Researcher: How does a nanobody grip a mostly helical patch rich in methionine and phenylalanine, covering greasy side chains while satisfying the polar groups among them? That is the problem posed by this site on a putative sterol carrier protein from Bacteroidota.

The target sequence is: MTFEELTEKIKSLAAAKGGLGSSIKFATDNGNILIGTDGVVTNADDAADCTISVSMSDLQGLMSGDLNPMTAFMFGKIKVSGDMGVAMKLKDLF

The starting nanobody is: QVQLQESGGGLVQAGGSLRLSCAASGSSIKNDFAGWYRQAPGKQREFVAISHGGRTKYAGSVKGRFTISRDNAKNTVYLQMNSLEPEDTAVYYCNVFRGRDAYWGQGTQVTVSA

Here is the predicted structure of the unmutated complex.
Amino acid sequence: MTFEELTEKIKSLAAAKGGLGSSIKFATDNGNILIGTDGVVTNADDAADCTISVSMSDLQGLMSGDLNPMTAFMFGKIKVSGDMGVAMKLKDLF
Amino acid sequence: QVQLQESGGGLVQAGGSLRLSCAASGSSIKNDFAGWYRQAPGKQREFVAISHGGRTKYAGSVKGRFTISRDNAKNTVYLQMNSLEPEDTAVYYCNVFRGRDAYWGQGTQVTVSA
């Protein structure tokens, strides 16, 4: 899956949810995917309430359910900066 | 379902120690991710410590001072906090992650005075 395809899939998921009330940025090896508080998705490298540093492949694993988020966090596959409570809301998106 | 209740918070002078407990009820948490998070007024909730399968991870700001442990017979998770600093002042929350479900306690206040 390309970065552009992944961005479009995240746009679809965020639109279905109408946002999470907080902003989340995925900082990937191919670029940024920022979900605004209202669910609007951009590729801008702007500030967010929570930033999750993750590879493209691991982000896809999180979205498919093949990668457990807490396992990923404990073993360093994701790094979380900002509001950890916001990071815990990811299950509601995926 | 799992219900979590924290205890052991309070007021302590800098350099002191506290032990927080998180009692779980409803089912055994022995195979779950169990951890501690904290939130100071006006700040974001931050990670403190997590335990799973005998492995532990700590936030850099507490490593060497705080120790997470478990007593599976009591279905309880602990946070031993030593060498406390005023910057450790926060509400401390216990968390259990089972599969994709997160369970949170109500929190216990820790206040560290200079």
């Amino acid at each position: 899956m390309t970065f552009e395809e992944l961005t479009e899939k995240i746009k679809s998921l965020a639109a279905a949810k109408g946002g999470l009330g907080s902003s989340i940025k995925f900082a990937t090896d191919n670029g940024n995917i920022l979900i605004g508080t209202d669910g609007v998705v951009t590729n801008a490298d702007d500030a967010a309430d929570c930033t999750i540093s993750v590879s493209m492949s691991d982000l896809q694993g999180l979205m498919s359910g093949d990668l457990n988020p807490m396992t990923a966090f404990m073993f360093g596959k994701i790094k979380v900066s900002g509001d950890m409570g916001v990071a815990m809301k990811l299950k509601d998106l995926f | 379902q799992v219900q979590l209740q924290e205890s052991g918070g309070g007021l302590v002078q800098a350099g002191g120690s506290l032990r927080l407990s998180c009692a779980a009820s409803g089912s055994s948490i022995k195979n779950d991710f169990a951890g501690w998070y904290r939130q100071a007024p006006g700040k974001q909730r931050e990670f403190v410590a997590i335990s799973h399968g005998g492995r532990t991870k700590y936030a850099g700001s507490v490593k060497g001072r705080f120790t997470i442990s478990r007593d599976n017979a009591k279905n309880t998770v602990y946070l031993q906090m030593n060498s406390l600093e005023p910057e450790d002042t926060a509400v401390y929350y216990c968390n259990v992650f089972r599969g994709r479900d997160a369970y949170w306690g109500q929190g216990t206040q820790v206040t560290v005075s200079a």

Modeller: Every structure and binding effect here is predicted, not measured. Numbering runs sequentially along each chain, without an antibody scheme. At the start, the binder's CDR loops meet target Met70, Met74 and Phe75, while its framework covers target Met84 and Met88. Each mutant is built on and compared with the reference, the best design so far.

Researcher: What do the binder replacements H52R and A102F do?

Modeller: Predicted binding is improved, and both enter the reference. In CDR2, His52 only grazes target Met74, whereas Arg52 rests against it. In CDR3, Ala102 hardly reaches target Lys91, but Phe102 lies against that residue, Met70 and Met88. Both larger side chains plausibly bury more nonpolar surface, and their contributions cannot be separated.

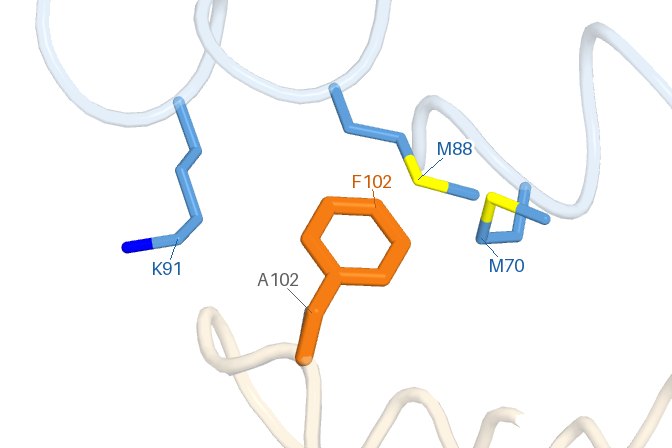
A102F is shown with target Met70, Met88 and Lys91, with the old side chain gray, the new one orange and target residues blue. Dashes in these pictures mark polar contacts in a single prediction; the text follows the consensus of the predictions, so the two can differ.

Researcher: What about R55I with F97M?

Modeller: Predicted binding is greatly reduced. Ile55 in CDR2 keeps the arginine's contacts with target Met74 and Phe75. In CDR3, Phe97 covers target Pro69 and Met70, but Met97 reaches only Met70. Losing a flat ring against proline may matter, though either replacement could be responsible.

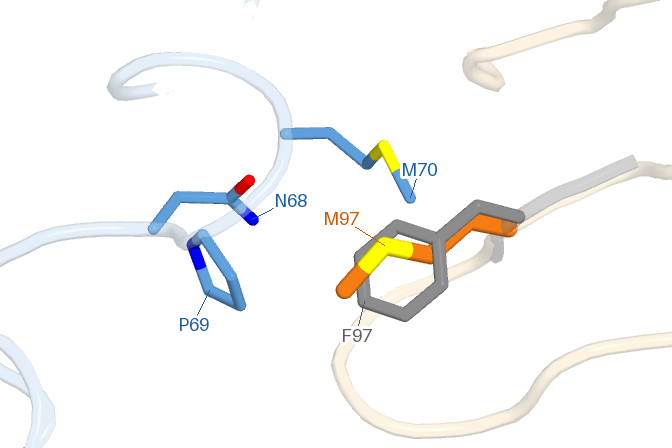
F97M is shown beside target Asn68, Pro69 and Met70.

Researcher: And R100I with F102M, both in CDR3?

Modeller: This pair sharply reduces predicted binding. In the reference, Arg100 hydrogen-bonds to the backbone of target Lys91 and Phe94, which an isoleucine side chain cannot do, and Phe102 spans target Met70, Met88 and Lys91. The mutant cannot be placed reliably, so its contacts are unknown.

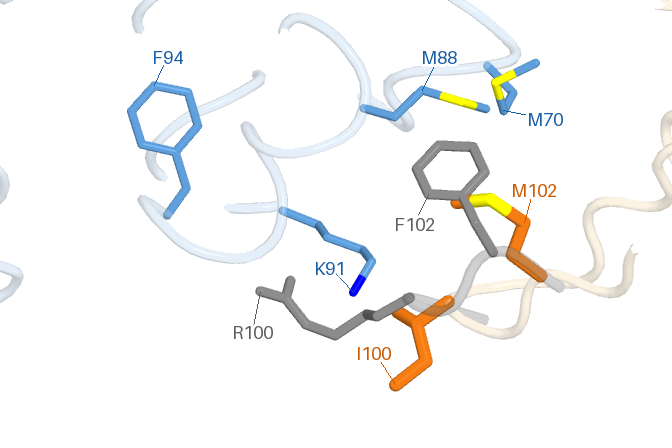
F102M and R100I appear with target Met70, Met88, Lys91 and Phe94.

Researcher: How do F33H and R55Y fare?

Modeller: They improve predicted binding and are carried forward. In CDR1, Phe33 lies against target Met70, Thr71 and Met74. His33 gives up the Met74 contact but adds hydrogen bonds to the threonine's side chain and backbone, so a polar ring seems to suit this spot. Tyr55 keeps the arginine's contact with target Phe75, now ring against ring, and leaves Met74. Either change could supply the gain.

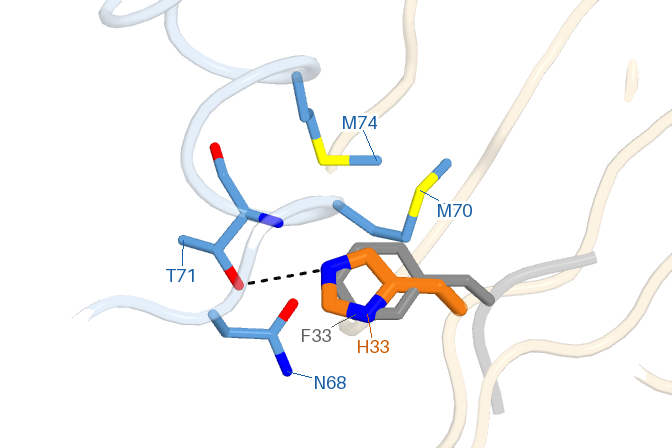
F33H is shown among target Asn68, Met70, Thr71 and Met74.

Researcher: What happens with I50H and F102L?

Modeller: Predicted binding is strongly reduced. Ile50 in CDR2 normally sits against target Met70 and Met74, and Phe102 also touches that Met70. Histidine brings polarity to a greasy spot and leucine removes a ring, but without a dependable bound structure these explanations are tentative.

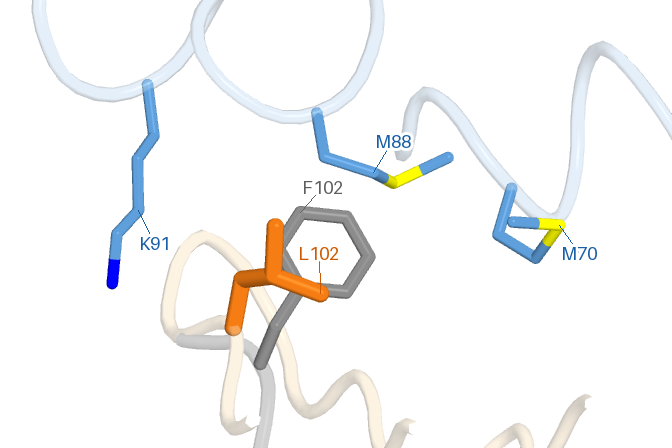
F102L appears beside target Met70, Met88 and Lys91.

Researcher: And F97L with F102R?

Modeller: There is a large reduction in predicted binding. The mutant removes the rings covering target Asn68, Pro69, Met70, Met88 and Lys91, and might put positive charge near that lysine. Its own placement is too uncertain to describe.

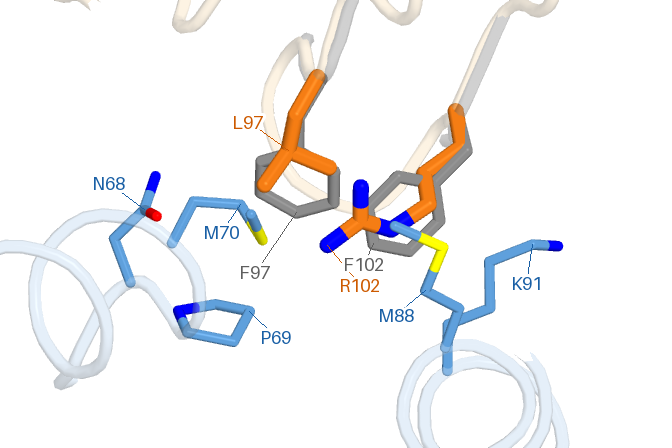
F102R and F97L are laid onto the reference pose beside target Asn68, Pro69, Met70, Met88 and Lys91.

Researcher: What does Y55F do alone?

Modeller: Predicted binding is essentially unchanged, and the reference keeps Tyr55. Either ring leans on target Phe75, suggesting that the hydroxyl contributes little.

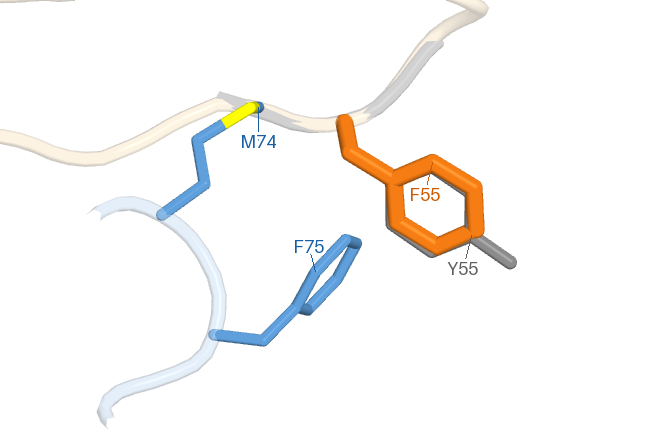
Y55F is shown with target Met74 and Phe75.

Researcher: How about R100N with F102L?

Modeller: Predicted binding is much reduced. Arg100's hydrogen bond to the target Phe94 backbone disappears, and Asn100 only brushes target Lys91. Leu102 retains target Met88 and Lys91 but misses Met70. Elsewhere, binder Phe47 gains contact with target Met84, while binder Ile50 leaves target Met70 and binder Asp101 loses its salt bridge to target Lys91. The shorter side chains seem to unsettle the wider interface.

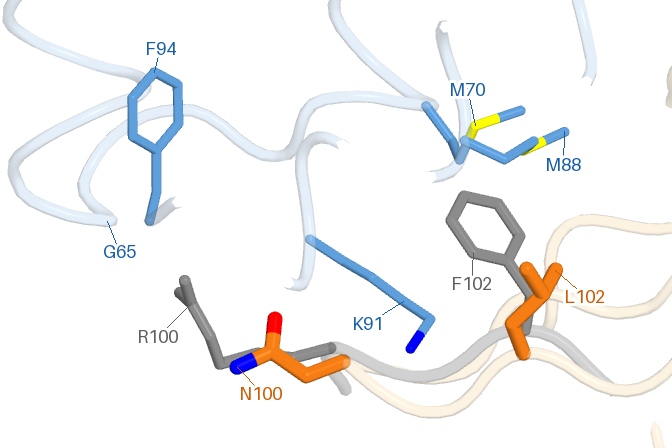
F102L and R100N appear with target Gly65, Met70, Met88, Lys91 and Phe94.

Researcher: And Y55F together with F97Y?

Modeller: These leave predicted binding about the same, so neither is kept. Phe55 still meets target Phe75, and Tyr97 holds target Pro69 and Met70, though not Asn68. Since Y55F alone is neutral, position 97 appears to tolerate a hydroxyl on its ring.

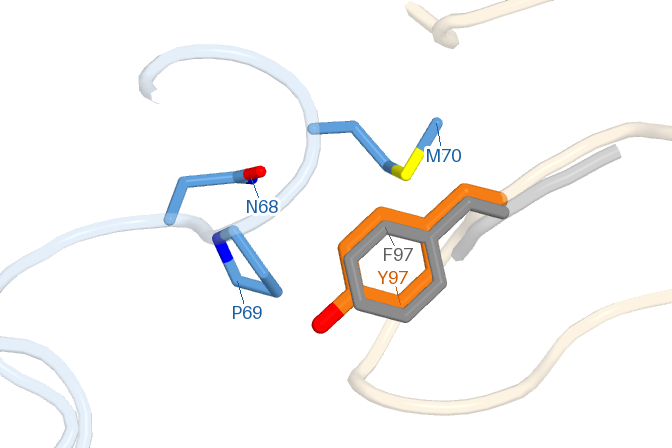
F97Y is shown beside target Asn68, Pro69 and Met70.

Researcher: What comes of S51G with F97T?

Modeller: Predicted binding is greatly reduced. Position 51 in CDR2 skims target Met74 either way, but the small Thr97 loses target Asn68 and Pro69, keeping only Met70. Binder His33 loses its bond to the target Thr71 backbone, Ile50 leaves target Met70, and the Asp101 salt bridge breaks. New contacts from binder Phe47 to target Met84 and binder Tyr55 to target Met74 apparently do not compensate.

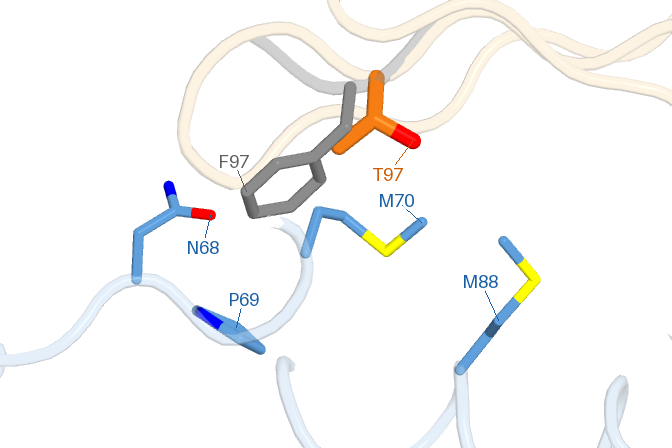
F97T appears with target Asn68, Pro69, Met70 and Met88.

Researcher: What about S51N and K57G in CDR2?

Modeller: They severely reduce predicted binding, leaving no trustworthy bound arrangement. Ser51 scarcely meets the target, whereas Lys57 lies along target Phe73 and Met74. Glycine removes the lysine's long hydrocarbon stem and may loosen the backbone, although Asn51 could also be at fault.

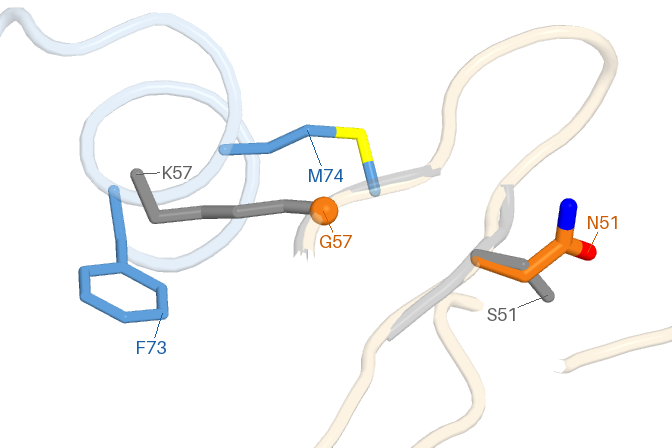
K57G and S51N are laid onto the reference pose near target Phe73 and Met74.

Researcher: And H33N with Y55I?

Modeller: Predicted binding is sharply reduced. Asn33 loses the histidine's hydrogen bonds to target Thr71 and only grazes Met70 and Met74, so polarity alone seems insufficient. Ile55 touches target Met74 as well as Phe75, but offers no ring. The Asp101 salt bridge and Ile50's contact with target Met70 also go.

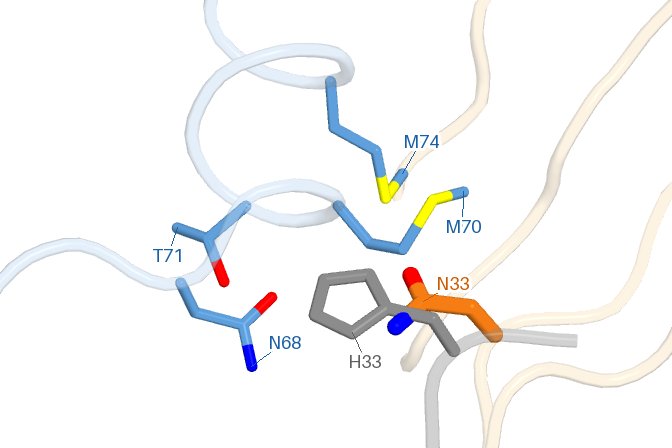
H33N is shown among target Asn68, Met70, Thr71 and Met74.

Researcher: How do H33W and F102W fare?

Modeller: The result is greatly reduced predicted binding, with no reliable placement. His33 and Phe102 both border target Met70 in the reference. Tryptophans may crowd that region or spoil the bonds to target Thr71, but neither is tested alone.

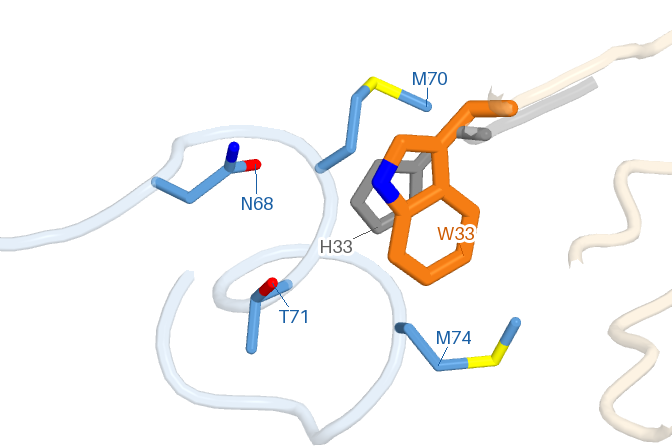
H33W appears with target Asn68, Met70, Thr71 and Met74.

Researcher: What do F97N and F102M do?

Modeller: Predicted binding is reduced. Asn97 keeps target Met70 but loses Asn68 and Pro69, while Met102 keeps target Met88 and Lys91 but loses Met70. Binder Tyr55 gains target Met74, Ile50 leaves target Met70, and the Asp101 salt bridge is lost. The contacts do not explain why removing both rings costs less here than in other mutants.

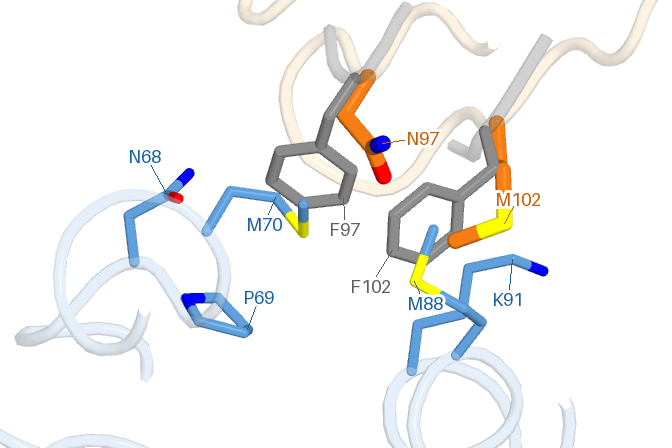
F102M and F97N are shown with target Asn68, Pro69, Met70, Met88 and Lys91.

Researcher: And I50Y with F102A?

Modeller: That combination strongly reduces predicted binding, and the mutant's position is uncertain. Alanine cannot match the reach of Phe102 across target Met70, Met88 and Lys91, and tyrosine may be too bulky where Ile50 meets target Met70 and Met74.

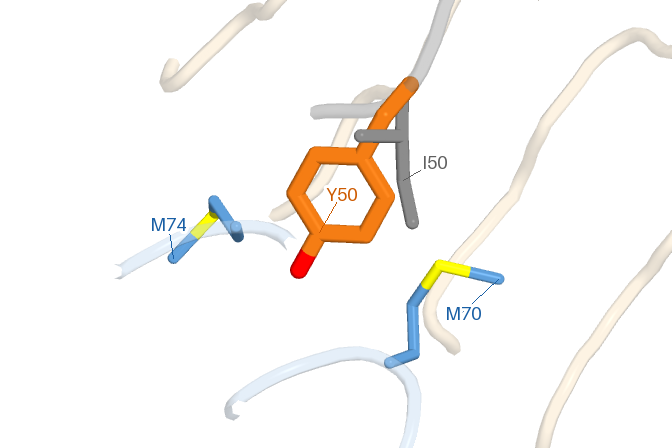
I50Y appears beside target Met70 and Met74.

Researcher: What about S51T with F97I?

Modeller: Predicted binding is heavily reduced. Ser51 is marginal to the interface, while Phe97 covers target Asn68, Pro69 and Met70. Both new side chains branch near the backbone, and isoleucine lacks a flat face, but no credible complex emerges to show what matters.

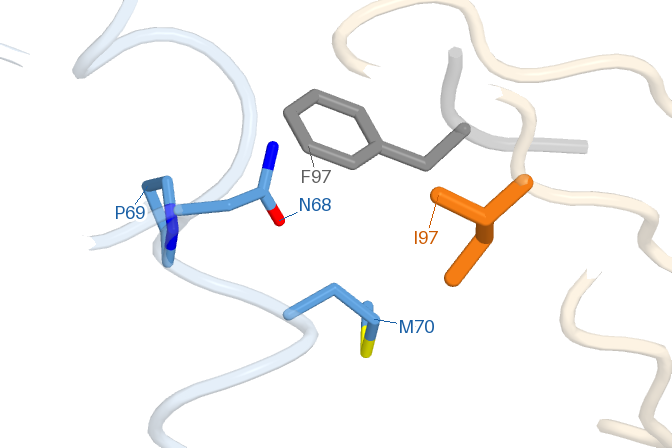
F97I is shown with target Asn68, Pro69 and Met70.

Researcher: What does R98Q do?

Modeller: It improves predicted binding, so Gln98 joins the reference. Neither side chain at this CDR3 position makes lasting contact with the target, although binder Asn95 now touches target Met88. Removing a positive charge may alter the loop's shape or electrostatics, but the contacts do not establish a cause.

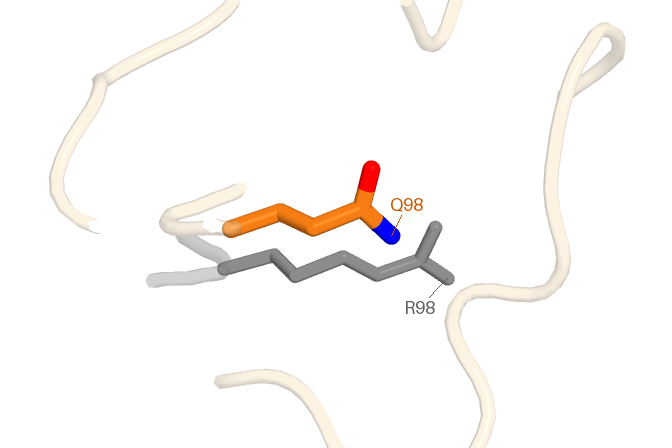
R98Q is shown with no target residue close enough to draw.

Researcher: And F97L with D101W?

Modeller: Predicted binding is greatly reduced. Leu97 retains target Met70 but gives up Asn68 and Pro69. Asp101 in CDR3 only brushes target Lys91 in this comparison, and Trp101 does little more, skimming target Lys91 and Asp92. The added bulk seems to buy little while removing a charge complementary to the lysine.

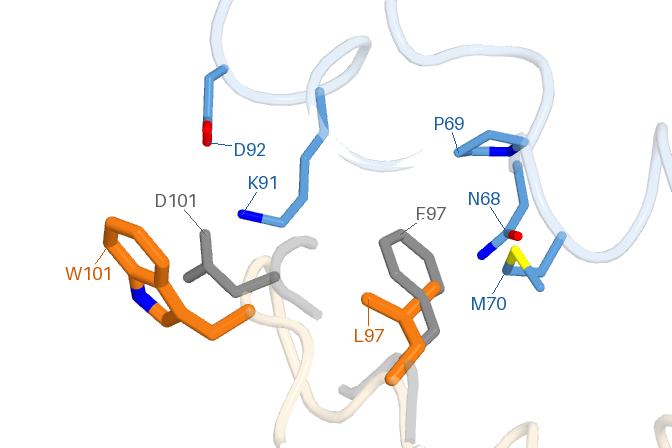
F97L and D101W appear with target Asn68, Pro69, Met70, Lys91 and Asp92.

Researcher: How about K30S with F97Y?

Modeller: Predicted binding is improved, and both are kept. Position 30 in CDR1 has no persistent target contact before or after. Tyr97 covers target Asn68, Pro69 and Met70 as phenylalanine does. In the framework, Arg45 gains a backbone hydrogen bond to target Asp83, and Phe47 gains contact with target Met84. F97Y looks neutral in its earlier pairing, which hints at a role for Ser30, but the background differs and neither is isolated.

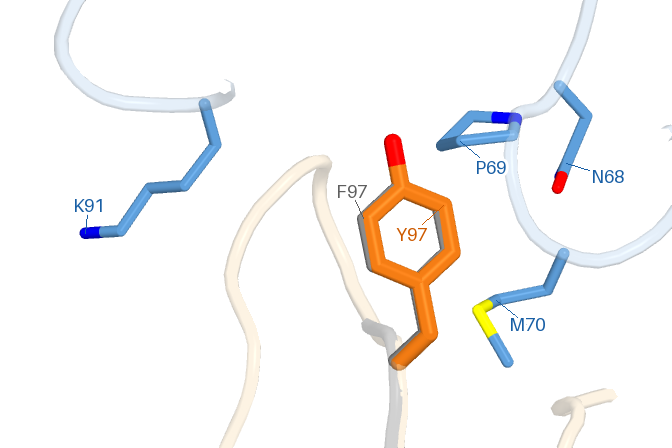
F97Y is shown beside target Asn68, Pro69, Met70 and Lys91.

Researcher: Which design is best overall?

Modeller: The one carrying K30S, F33H, H52R, R55Y, F97Y, R98Q and A102F. Its predicted binding is greatly improved over the start, and its interface is modelled with confidence.

Its sequence is: QVQLQESGGGLVQAGGSLRLSCAASGSSISNDHAGWYRQAPGKQREFVAISRGGYTKYAGSVKGRFTISRDNAKNTVYLQMNSLEPEDTAVYYCNVYQGRDFYWGQGTQVTVSA

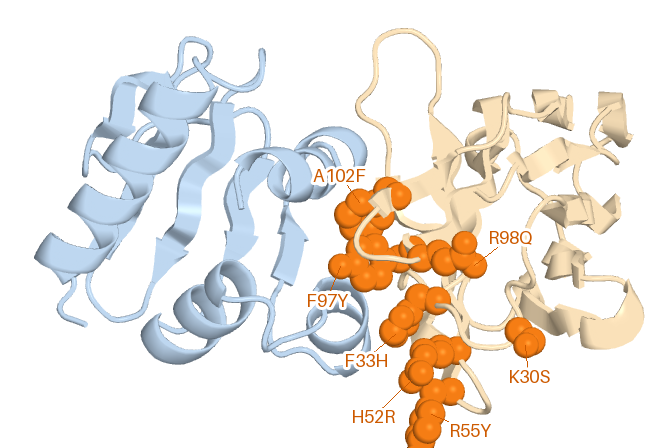
The final complex shows the target in pale blue and the binder in pale orange, with side chains that differ from the start as orange spheres.

Researcher: So what does this target want from a binder?

Modeller: The predictions favor rings around target Met70: phenylalanine or tyrosine at binder position 97, extending over target Pro69, and phenylalanine at 102, reaching target Met88 and Lys91. At binder position 33 they favor histidine, which combines a compact ring with hydrogen bonds to target Thr71. At 55, either tyrosine or phenylalanine suits target Phe75.

Around these, the favored design keeps binder Ile50 and Lys57 against target Met74, Asp101 opposite target Lys91, and Arg100 in place. Glutamine is preferred to arginine at binder position 98. Framework Tyr37, Phe47 and Trp104 cover the target's Met84 and Met88 region, with Gln44 and Arg45 adding hydrogen bonds, though no mutant tests those positions.

The predictions disfavor mutants with nonaromatic residues at binder positions 97 or 102, even greasy ones, as well as those with rings at 50, glycine at 57, asparagine at 33, or tryptophans at 33 and 102. Most of this evidence comes from paired replacements, so the recurring pattern is firmer than any single assignment: moderately sized rings over the methionine-rich surface, with polar groups where the target offers a partner.